The target was a BMC domain-containing protein from Pumilibacter.

Target sequence: MELEEKMRIVQELVPGKQITLAHIIANPDKTFYESAGLESASSGAIGIVNASPAEFALIAGDIGVKASGVKIAHIDYHDSGTLIMTGSVSEVQSALSAILEYCGGKSDFTVCDVTKT

Starting nanobody (VHH), numbered sequentially along the chain: QVKLQQSGGGLVQPGGSLRLSCAASESLDRILELGWYRQAPGNQRELVATIILGVITNYADSVKGRFTISRDNAKNTVYLQMNNLEPGDTAVYYCNLKRILGIYGSERYWGQGTQVTVSS

Structure prediction before any mutation:
């Protein structure tokens, strides 16, 4: 399948470009990382992004790590478009802000506000 | 291997309520996503309600305010309370669980499906 055909198929299966979740878990409990399957990541705040189409999670991950010192804890760019990052609260906030600014301002995504717990 | 056993569907009149249950065969650990999707005849499977990382609920716009997702960790069970049901809610409802296996790895498990039919 040629690249253009793969891109067209993705567009037909996904209703548009969007960021549907941008969330910070500022102070996760110690056991949270283990219960979520993230025990290999360092402690700290957790940033979560859901993107559609799913491959945009990879672009979001690249923007996030370039914007701050966050590390990628999990990324699924084939199925659900989920990116999970870890770092300090400020690093995670900076990464999410950069992702939303790029997507909303430059790439015409439908974006959401950052939420925090 | 996690197996998901669903119950609680059926036929109900518009405005009625149902509660769907989905019991996991083992402890619900390492879960990225836990929740419910649905598929009406001729449509693609769509998200209804999910719990992300055990703390963030995500609802389809069409069900916000009417449906509530919850879980009981002691019973390894997730629930979907469906209130004020409409004919457009008629579908097979599937519970699902997505488990993190690493930076790039995950596995998704589906329940067997339960029919919900809303008609007068």
């Amino acid at each position: 399948m040629e690249l253009e055909e793969k891109m067209r198929i993705v567009q037909e299966l996904v209703p548009g470009k969007q960021i549907t979740l941008a969330h910070i878990i500022a102070n996760p409990d110690k056991t949270f990382y283990e219960s979520a399957g993230l025990e290999s990541a360092s402690s700290g705040a957790i940033g979560i992004v859901n993107a559609s189409p799913a491959e945009f999670a990879l672009i979001a991950g690249d923007i996030g790590v370039k914007a701050s010192g966050v590390k990628i804890a999990h990324i699924d760019y084939h199925d659900s478009g989920t990116l999970i990052m870890t770092g300090s609260v400020s690093e995670v906030q900076s990464a999410l802000s950069a992702i939303l600014e790029y997507c909303g301002g430059k790439s015409d995504f439908t974006v959401c506000d950052v939420t925090k717990t | 291997q996690v197996k998901l056993q669903q119950s609680g569907g059926g036929l109900v009149q518009p405005g009625g309520s149902l509660r769907l249950s989905c019991a996991a065969s083992e402890s619900l650990d390492r879960i990225l996503e836990l929740g419910w999707y649905r598929q009406a005849p001729g449509n693609q499977r769509e998200l209804v309600a999910t719990i992300i990382l055990g703390v963030i609920t995500n609802y389809a716009d069409s069900v916000k305010g009417r449906f509530t997702i919850s879980r009981d960790n002691a019973k390894n069970t997730v629930y979907l309370q469906m209130n004020n049901l409409e004919p457009g809610d008629t579908a097979v409802y599937y519970c699902n669980l997505k488990r993190i296996l690493g930076i790039y790895g995950s596995e998704r498990y589906w329940g067997q499906g339960t029919q919900v039919t809303v008609s007068s």

All structures and binding outcomes here are predictions, and none was checked by experiment.

The first variant made two swaps in the binder, I56V in CDR2 and I103T in CDR3, and computed binding went up. V56 kept the isoleucine's contact with target H23 and also reached L21. Position 103 hydrogen-bonded to target H74 and I75 through its backbone both before and after, which probably explains why a smaller, more polar side chain was acceptable. Neither swap was tested alone, and both went into the baseline, the design on which the next variant was built.

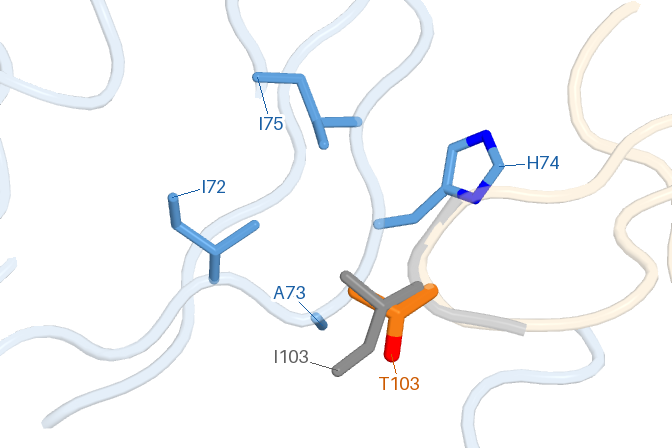
The I103T swap beside target I72, A73, H74 and I75, with the old side chain in gray, the new one in orange and target residues in blue. Here and below, any dashes link polar atoms that lie close in one sampled model; some don't hold up in repeat predictions, and the text doesn't count them.

With L53R and Y104W, computed binding dropped sharply. Binder L53 had rested against target L38, I48 and I84, and binder Y104 against target I75. The variant could not be placed reliably, so it offered no new contacts to inspect. Burying a charge among those hydrophobic residues was a plausible cost, although the bulkier tryptophan may have contributed. The baseline stayed as it was.

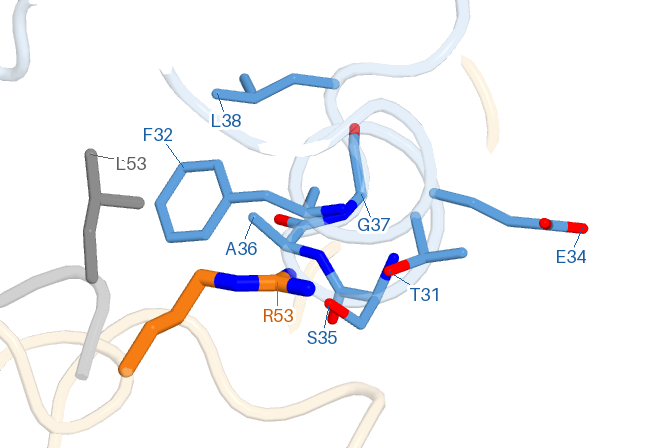
L53R overlaid on the baseline's pose, near target F32, S35, A36 and L38.

Combining R30G, L53F, I100T and R108K raised computed binding. Binder F53 kept the leucine's contacts and added target F32, A36 and I46, suggesting that the ring filled the hydrophobic patch between helix and strands more completely. T100 traded packing against target L38 and H74 for contact with A36 and G37 and a hydrogen bond to H74. K108 formed salt bridges with target D76 and D79, where arginine had paired only with D79.

G30 gave up the arginine's contacts, including a salt bridge to target E39, and merely grazed S35. Elsewhere, binder E33 gained hydrogen bonds to target S80 and T82, while binder K98 lost its salt bridge to target D79. The gain belonged to the set as a whole, and all four swaps were carried forward.

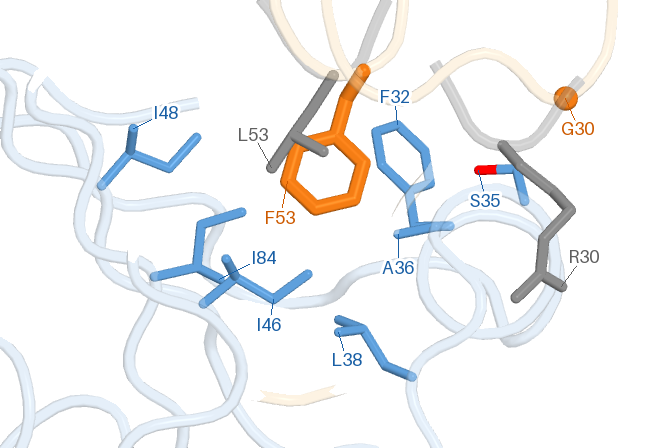
L53F and R30G with target F32, S35, A36, L38, I46, I48 and I84.

Next came T100L and K108R, which sent computed binding far down. L100 lay against target L38 and H74 but had no hydroxyl for the hydrogen bond to H74, and R108 held target D79 without D76. The binder also shifted, and its L32 came away from target H74 and I84. Losing the polar contacts likely mattered, though the two swaps could not be separated. Neither was kept.

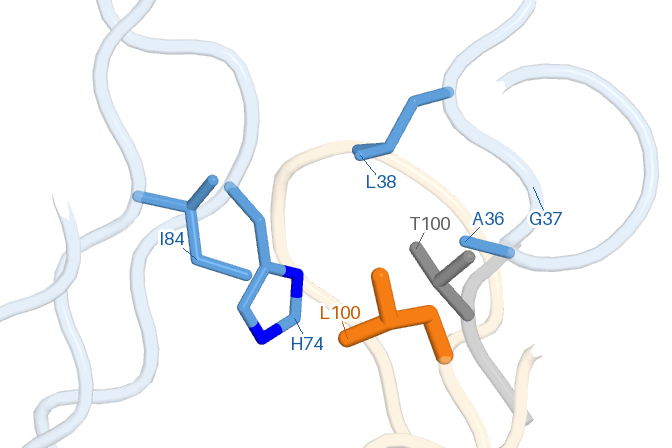
T100L among target A36, G37, L38, H74 and I84.

A variant with G30Y and T103Y also showed a steep fall in computed binding and was discarded. In the baseline, G30 had only brushed target S35, and T103 had bonded to target H74 and I75 through its main chain. Neither role obviously called for a large ring, but with no dependable model of the new complex, the cause remained unclear.

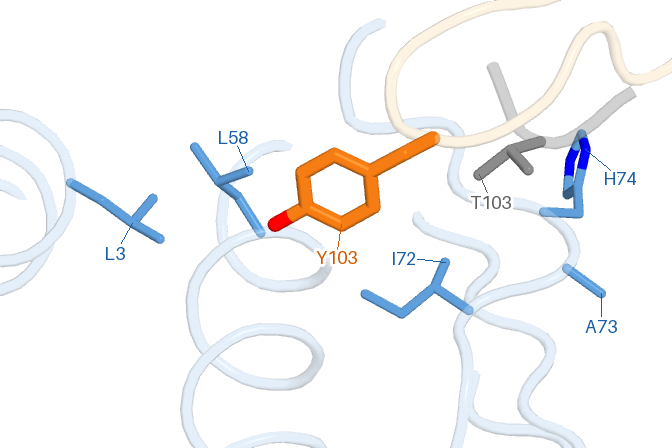
T103Y with target L3, L58, I72, A73 and H74.

Swapping in two isoleucines, F53I and T100I, lowered computed binding by a wide margin. I53 still touched target F32 and I48 but no longer reached A36, L38, I46 or I84. I100 sat against target L38 and H74 without the threonine's hydrogen bond. An underfilled patch and a missing polar contact were both reasonable explanations, and the baseline kept F53 and T100.

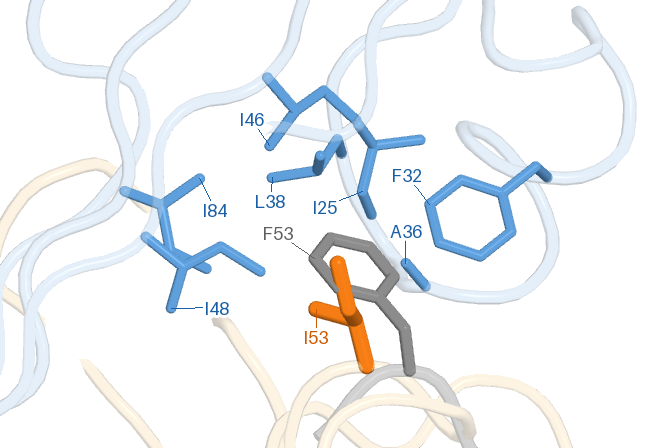
F53I facing target F32, A36, L38, I46, I48 and I84.

For G30R with F53W, computed binding went down heavily. No convincing bound arrangement emerged to compare with the broad hydrophobic contact of binder F53. Arginine at 30 had been compatible with binding in the starting model, so suspicion fell more on tryptophan being too large for the space around target F32 and I46. That remained an inference, and both swaps were dropped.

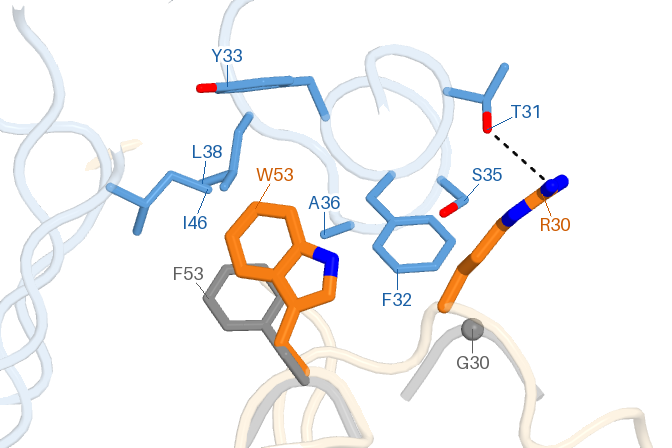
F53W and G30R near target F32, Y33, S35, A36, L38 and I46.

K98S and G105T, both in CDR3, moved computed binding up. Binder K98 had made a salt bridge to target D76 and a hydrogen bond to S80, whereas S98 made no lasting contact. Position 105 only skimmed target H74 with either residue. The local contacts therefore did not explain the gain.

New contacts appeared elsewhere: binder Y37 hydrogen-bonded to the backbone of target S80, binder N58 hydrogen-bonded to target N50, and binder Y104 met target Y77. Perhaps removing the long lysine let the surrounding surface settle more closely. Both swaps joined the baseline.

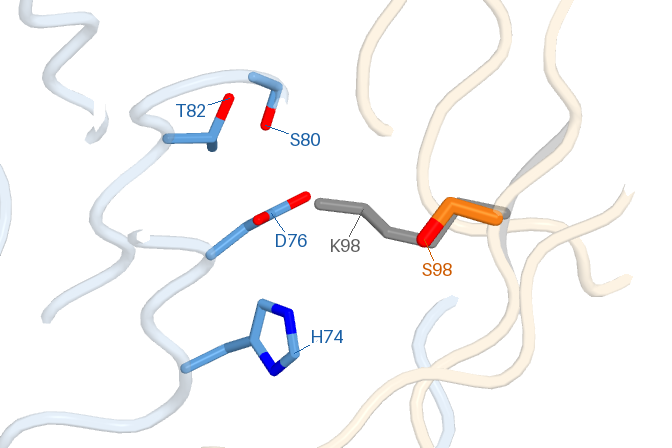
K98S with target H74, D76, S80 and T82.

The combination of I52T, T100G, G102V and S106R brought a large drop in computed binding and was set aside. Binder I52 had leaned on target I48, while binder T100, G102 and S106 had all hydrogen-bonded to target H74. The variant's placement was too uncertain to read. Disturbing so much of the loop around that histidine, while making position 52 more polar, may have been more than the interface could absorb.

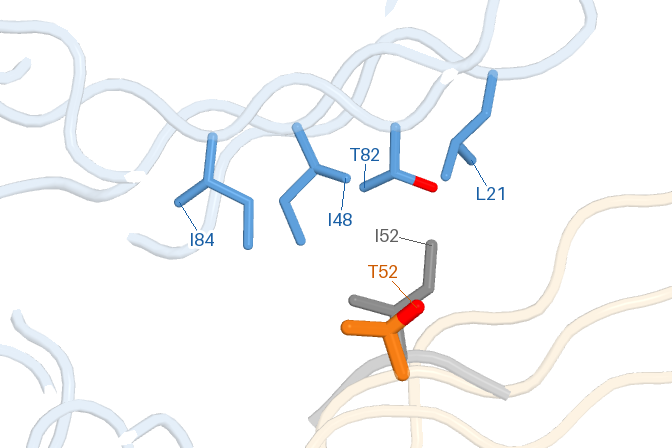
I52T superimposed on the baseline's pose, with target L21, I48, T82 and I84.

When E33H was paired with T103Y, computed binding fell a long way. Binder E33 had sat close to target D76, so removing its negative charge might have seemed helpful. However, H33 kept the hydrogen bond to target T82 and lost the one to S80. Y103 preserved the backbone bonds to target H74 and I75, but the bonds from binder N58 to target N50 and from binder S106 to target H74 disappeared. The glutamate's hydrogen bonding may have outweighed its repulsion, though the tyrosine could also have been responsible. Neither swap was adopted.

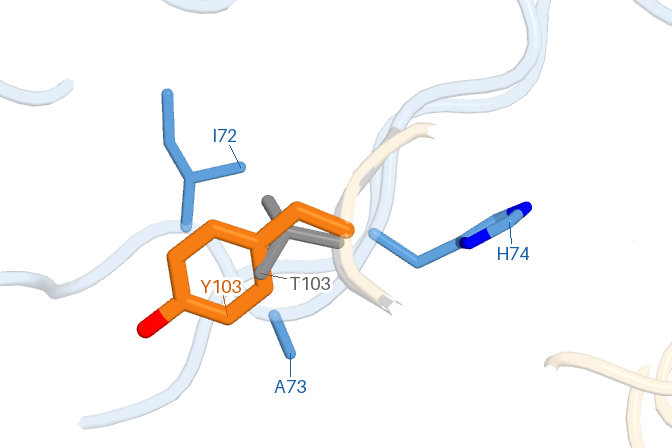
T103Y alongside target I72, A73 and H74.

I31L and E33Y together cut computed binding severely, leaving the baseline unchanged. Binder I31 had made only glancing contact with target S35, whereas binder E33 had been hydrogen-bonded to target S80 and T82. Fitting an aromatic ring into that polar site seemed the likelier problem, but there was no trustworthy complex to confirm it.

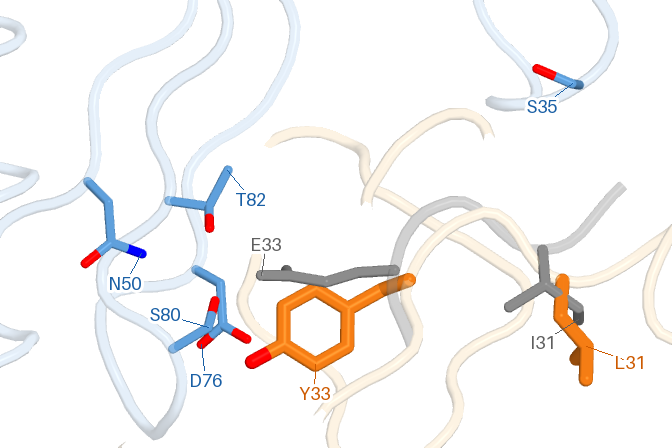
E33Y and I31L placed on the baseline's pose, with target S35, N50, D76, S80 and T82.

Another variant carried F53R and K108V, and its computed binding plunged. It found no well-defined position on the target and was not kept. The chemistry looked mismatched at both sites: arginine put a charge where the binder's phenyl ring had met target F32, I46, I48 and I84, and valine removed the charge that had paired with target D76 and D79.

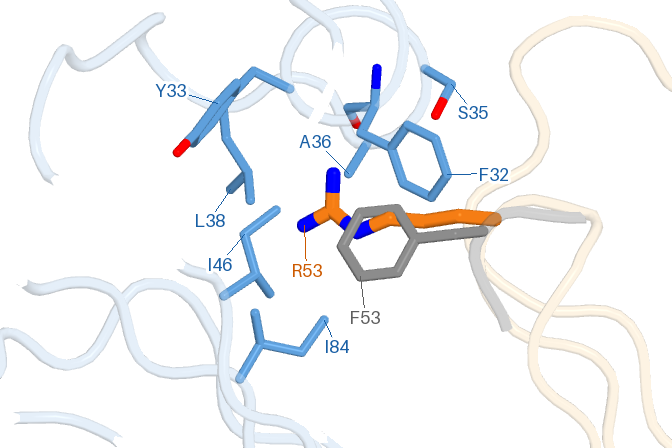
F53R mapped onto the baseline's pose, near target F32, A36, L38, I46 and I84.

With F53R, N58I, Y59W and T103V, computed binding ended up far below the baseline, which stood. Binder N58 had hydrogen-bonded to target T20 and N50, something an isoleucine side chain cannot do. Y59 had scarcely reached target T20, and T103 had bonded through its backbone. The new contacts could not be established, but every variant with arginine at 53 had fared badly, consistent with a hydrophobic patch that disfavors charge.

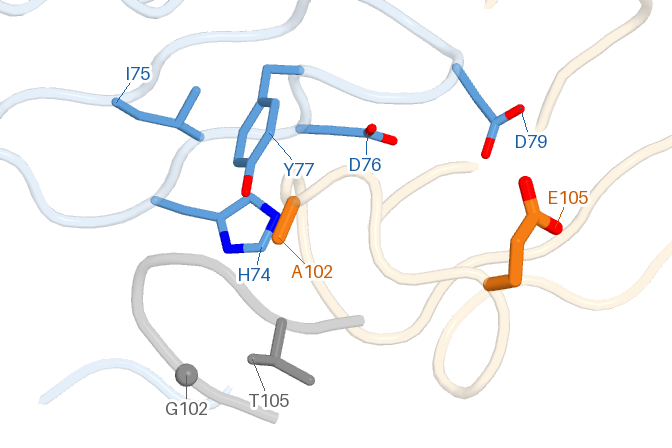
G102A and T105E, from a separate variant, overlaid on the baseline's pose with target H74, I75, D76, Y77 and D79.

That ordering needs a correction: between the two F53R variants came one with G30A, I31W, G102A and T105E, for which computed binding went sharply down. Binder G30 and I31 had lain at the fringe near target S35, G102 had bonded to target H74 through its backbone, and T105 had just grazed the same histidine. No reliable complex resulted. Alanine may have restricted a loop shape that glycine allowed, or glutamate may have been repelled by target D76 and D79. None of these swaps was retained.

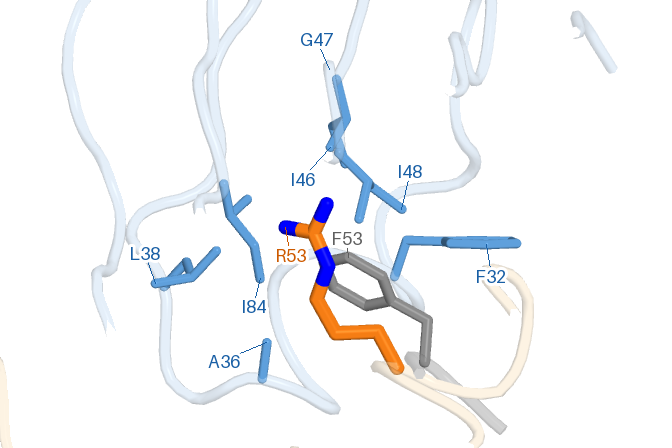
F53R from the variant with N58I, Y59W and T103V, set on the baseline's pose with target F32, A36, L38, I46, I48 and I84.

E33L plus S106R drove computed binding steeply down. Leucine could not reproduce the glutamate's hydrogen bonds to target S80 and T82, and arginine was much longer than the serine that had bonded to target H74. Without a credible bound model, either could have been the cause, and both were left out.

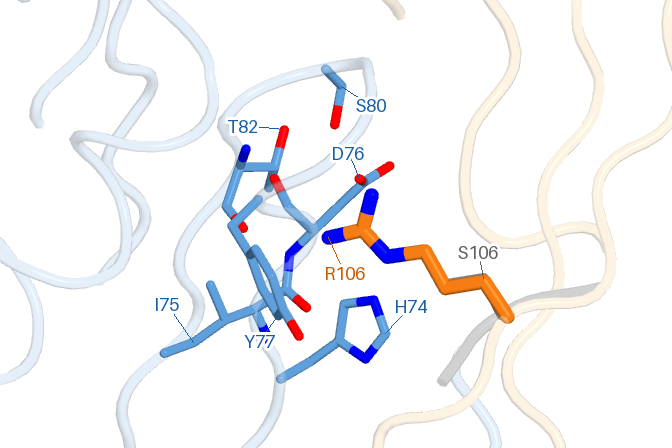
S106R laid over the baseline's pose, with target H74, I75, D76 and Y77.

Pairing Y59L with S106R lowered computed binding. L59 stayed as marginal to target T20 as the tyrosine had been. R106 looked productive locally, lying against target H74 and hydrogen-bonding both to it and to the backbone of A73. However, binder T100 and G102 lost their own bonds to H74, and binder N58 lost its bond to target N50. The arginine seemed to gain contacts at its neighbors' expense, and the variant was not carried forward.

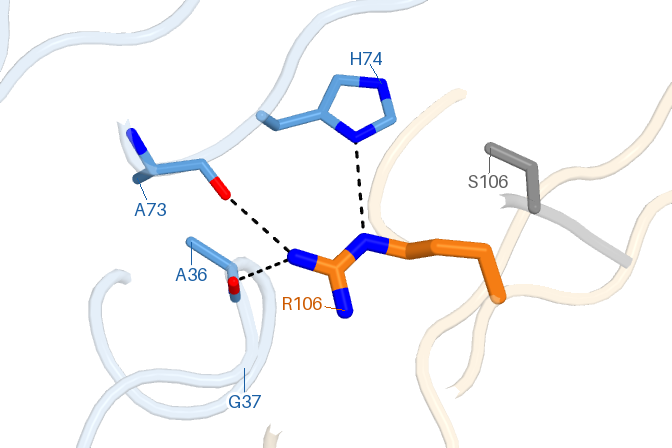
S106R beside target A36, G37, A73 and H74.

After L32I, N58R, Y104K and S106D, computed binding was down by a large amount. Binder L32 had contacted target H74 and I84, N58 had bonded to target T20 and N50, Y104 had rested on target I75 and Y77, and S106 had bonded to target H74. Introducing charges at sites served by neutral side chains was a possible cause, but the variant could not be positioned well enough to tell. It was rejected.

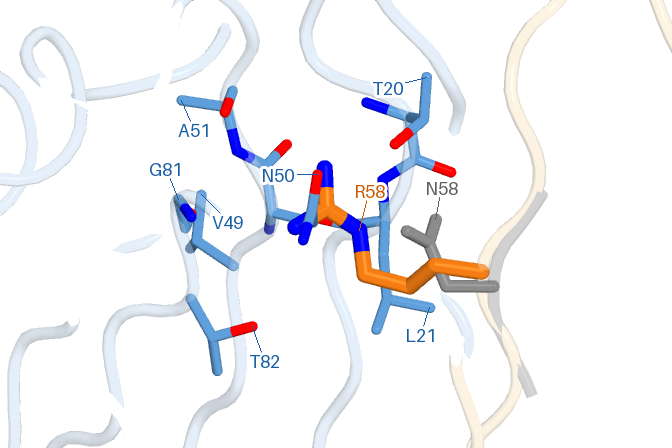
N58R superimposed on the baseline's pose, near target T20, L21, N50 and T82.

The best design overall was the baseline reached with K98S and G105T. It carried R30G, L53F, I56V, K98S, I100T, I103T, G105T and R108K. Its computed binding was far above that of the starting nanobody, and its interface was predicted with confidence.

Final sequence: QVKLQQSGGGLVQPGGSLRLSCAASESLDGILELGWYRQAPGNQRELVATIIFGVVTNYADSVKGRFTISRDNAKNTVYLQMNNLEPGDTAVYYCNLSRTLGTYTSEKYWGQGTQVTVSS

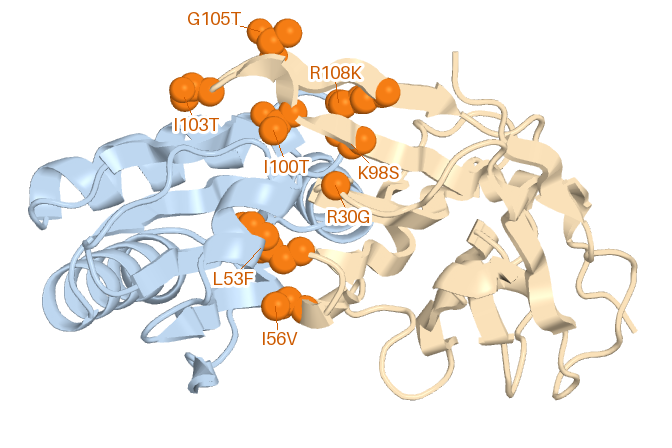
The whole final complex, with the target in pale blue, the binder in pale orange and the side chains that differ from the start as orange spheres.

For this target, the predictions favor a well-fitted hydrophobic CDR2. Phenylalanine at binder position 53 covered target F32, A36, I46, I48 and I84, supported by binder I52, V55 and V56. Around target H74, they favor small CDR3 residues that hydrogen-bond through side chain or backbone: T100, G102, T103 and S106, with Y104 lying on target I75 and Y77. The main polar anchors were binder E33 for target S80 and T82, binder N58 for target T20 and N50, and binder K108 for target D76 and D79.

Because the swaps always came in groups, the warnings are strongest where a pattern recurred. The predictions argue against arginine at binder position 53, aliphatic replacements for T100, tyrosine at 103, a charge at 106, and replacing E33 simply because it sits near another acid. They also favor judging the interface as a whole, since computed binding rose in a variant that gave up a salt bridge and fell in one whose new arginine added contacts.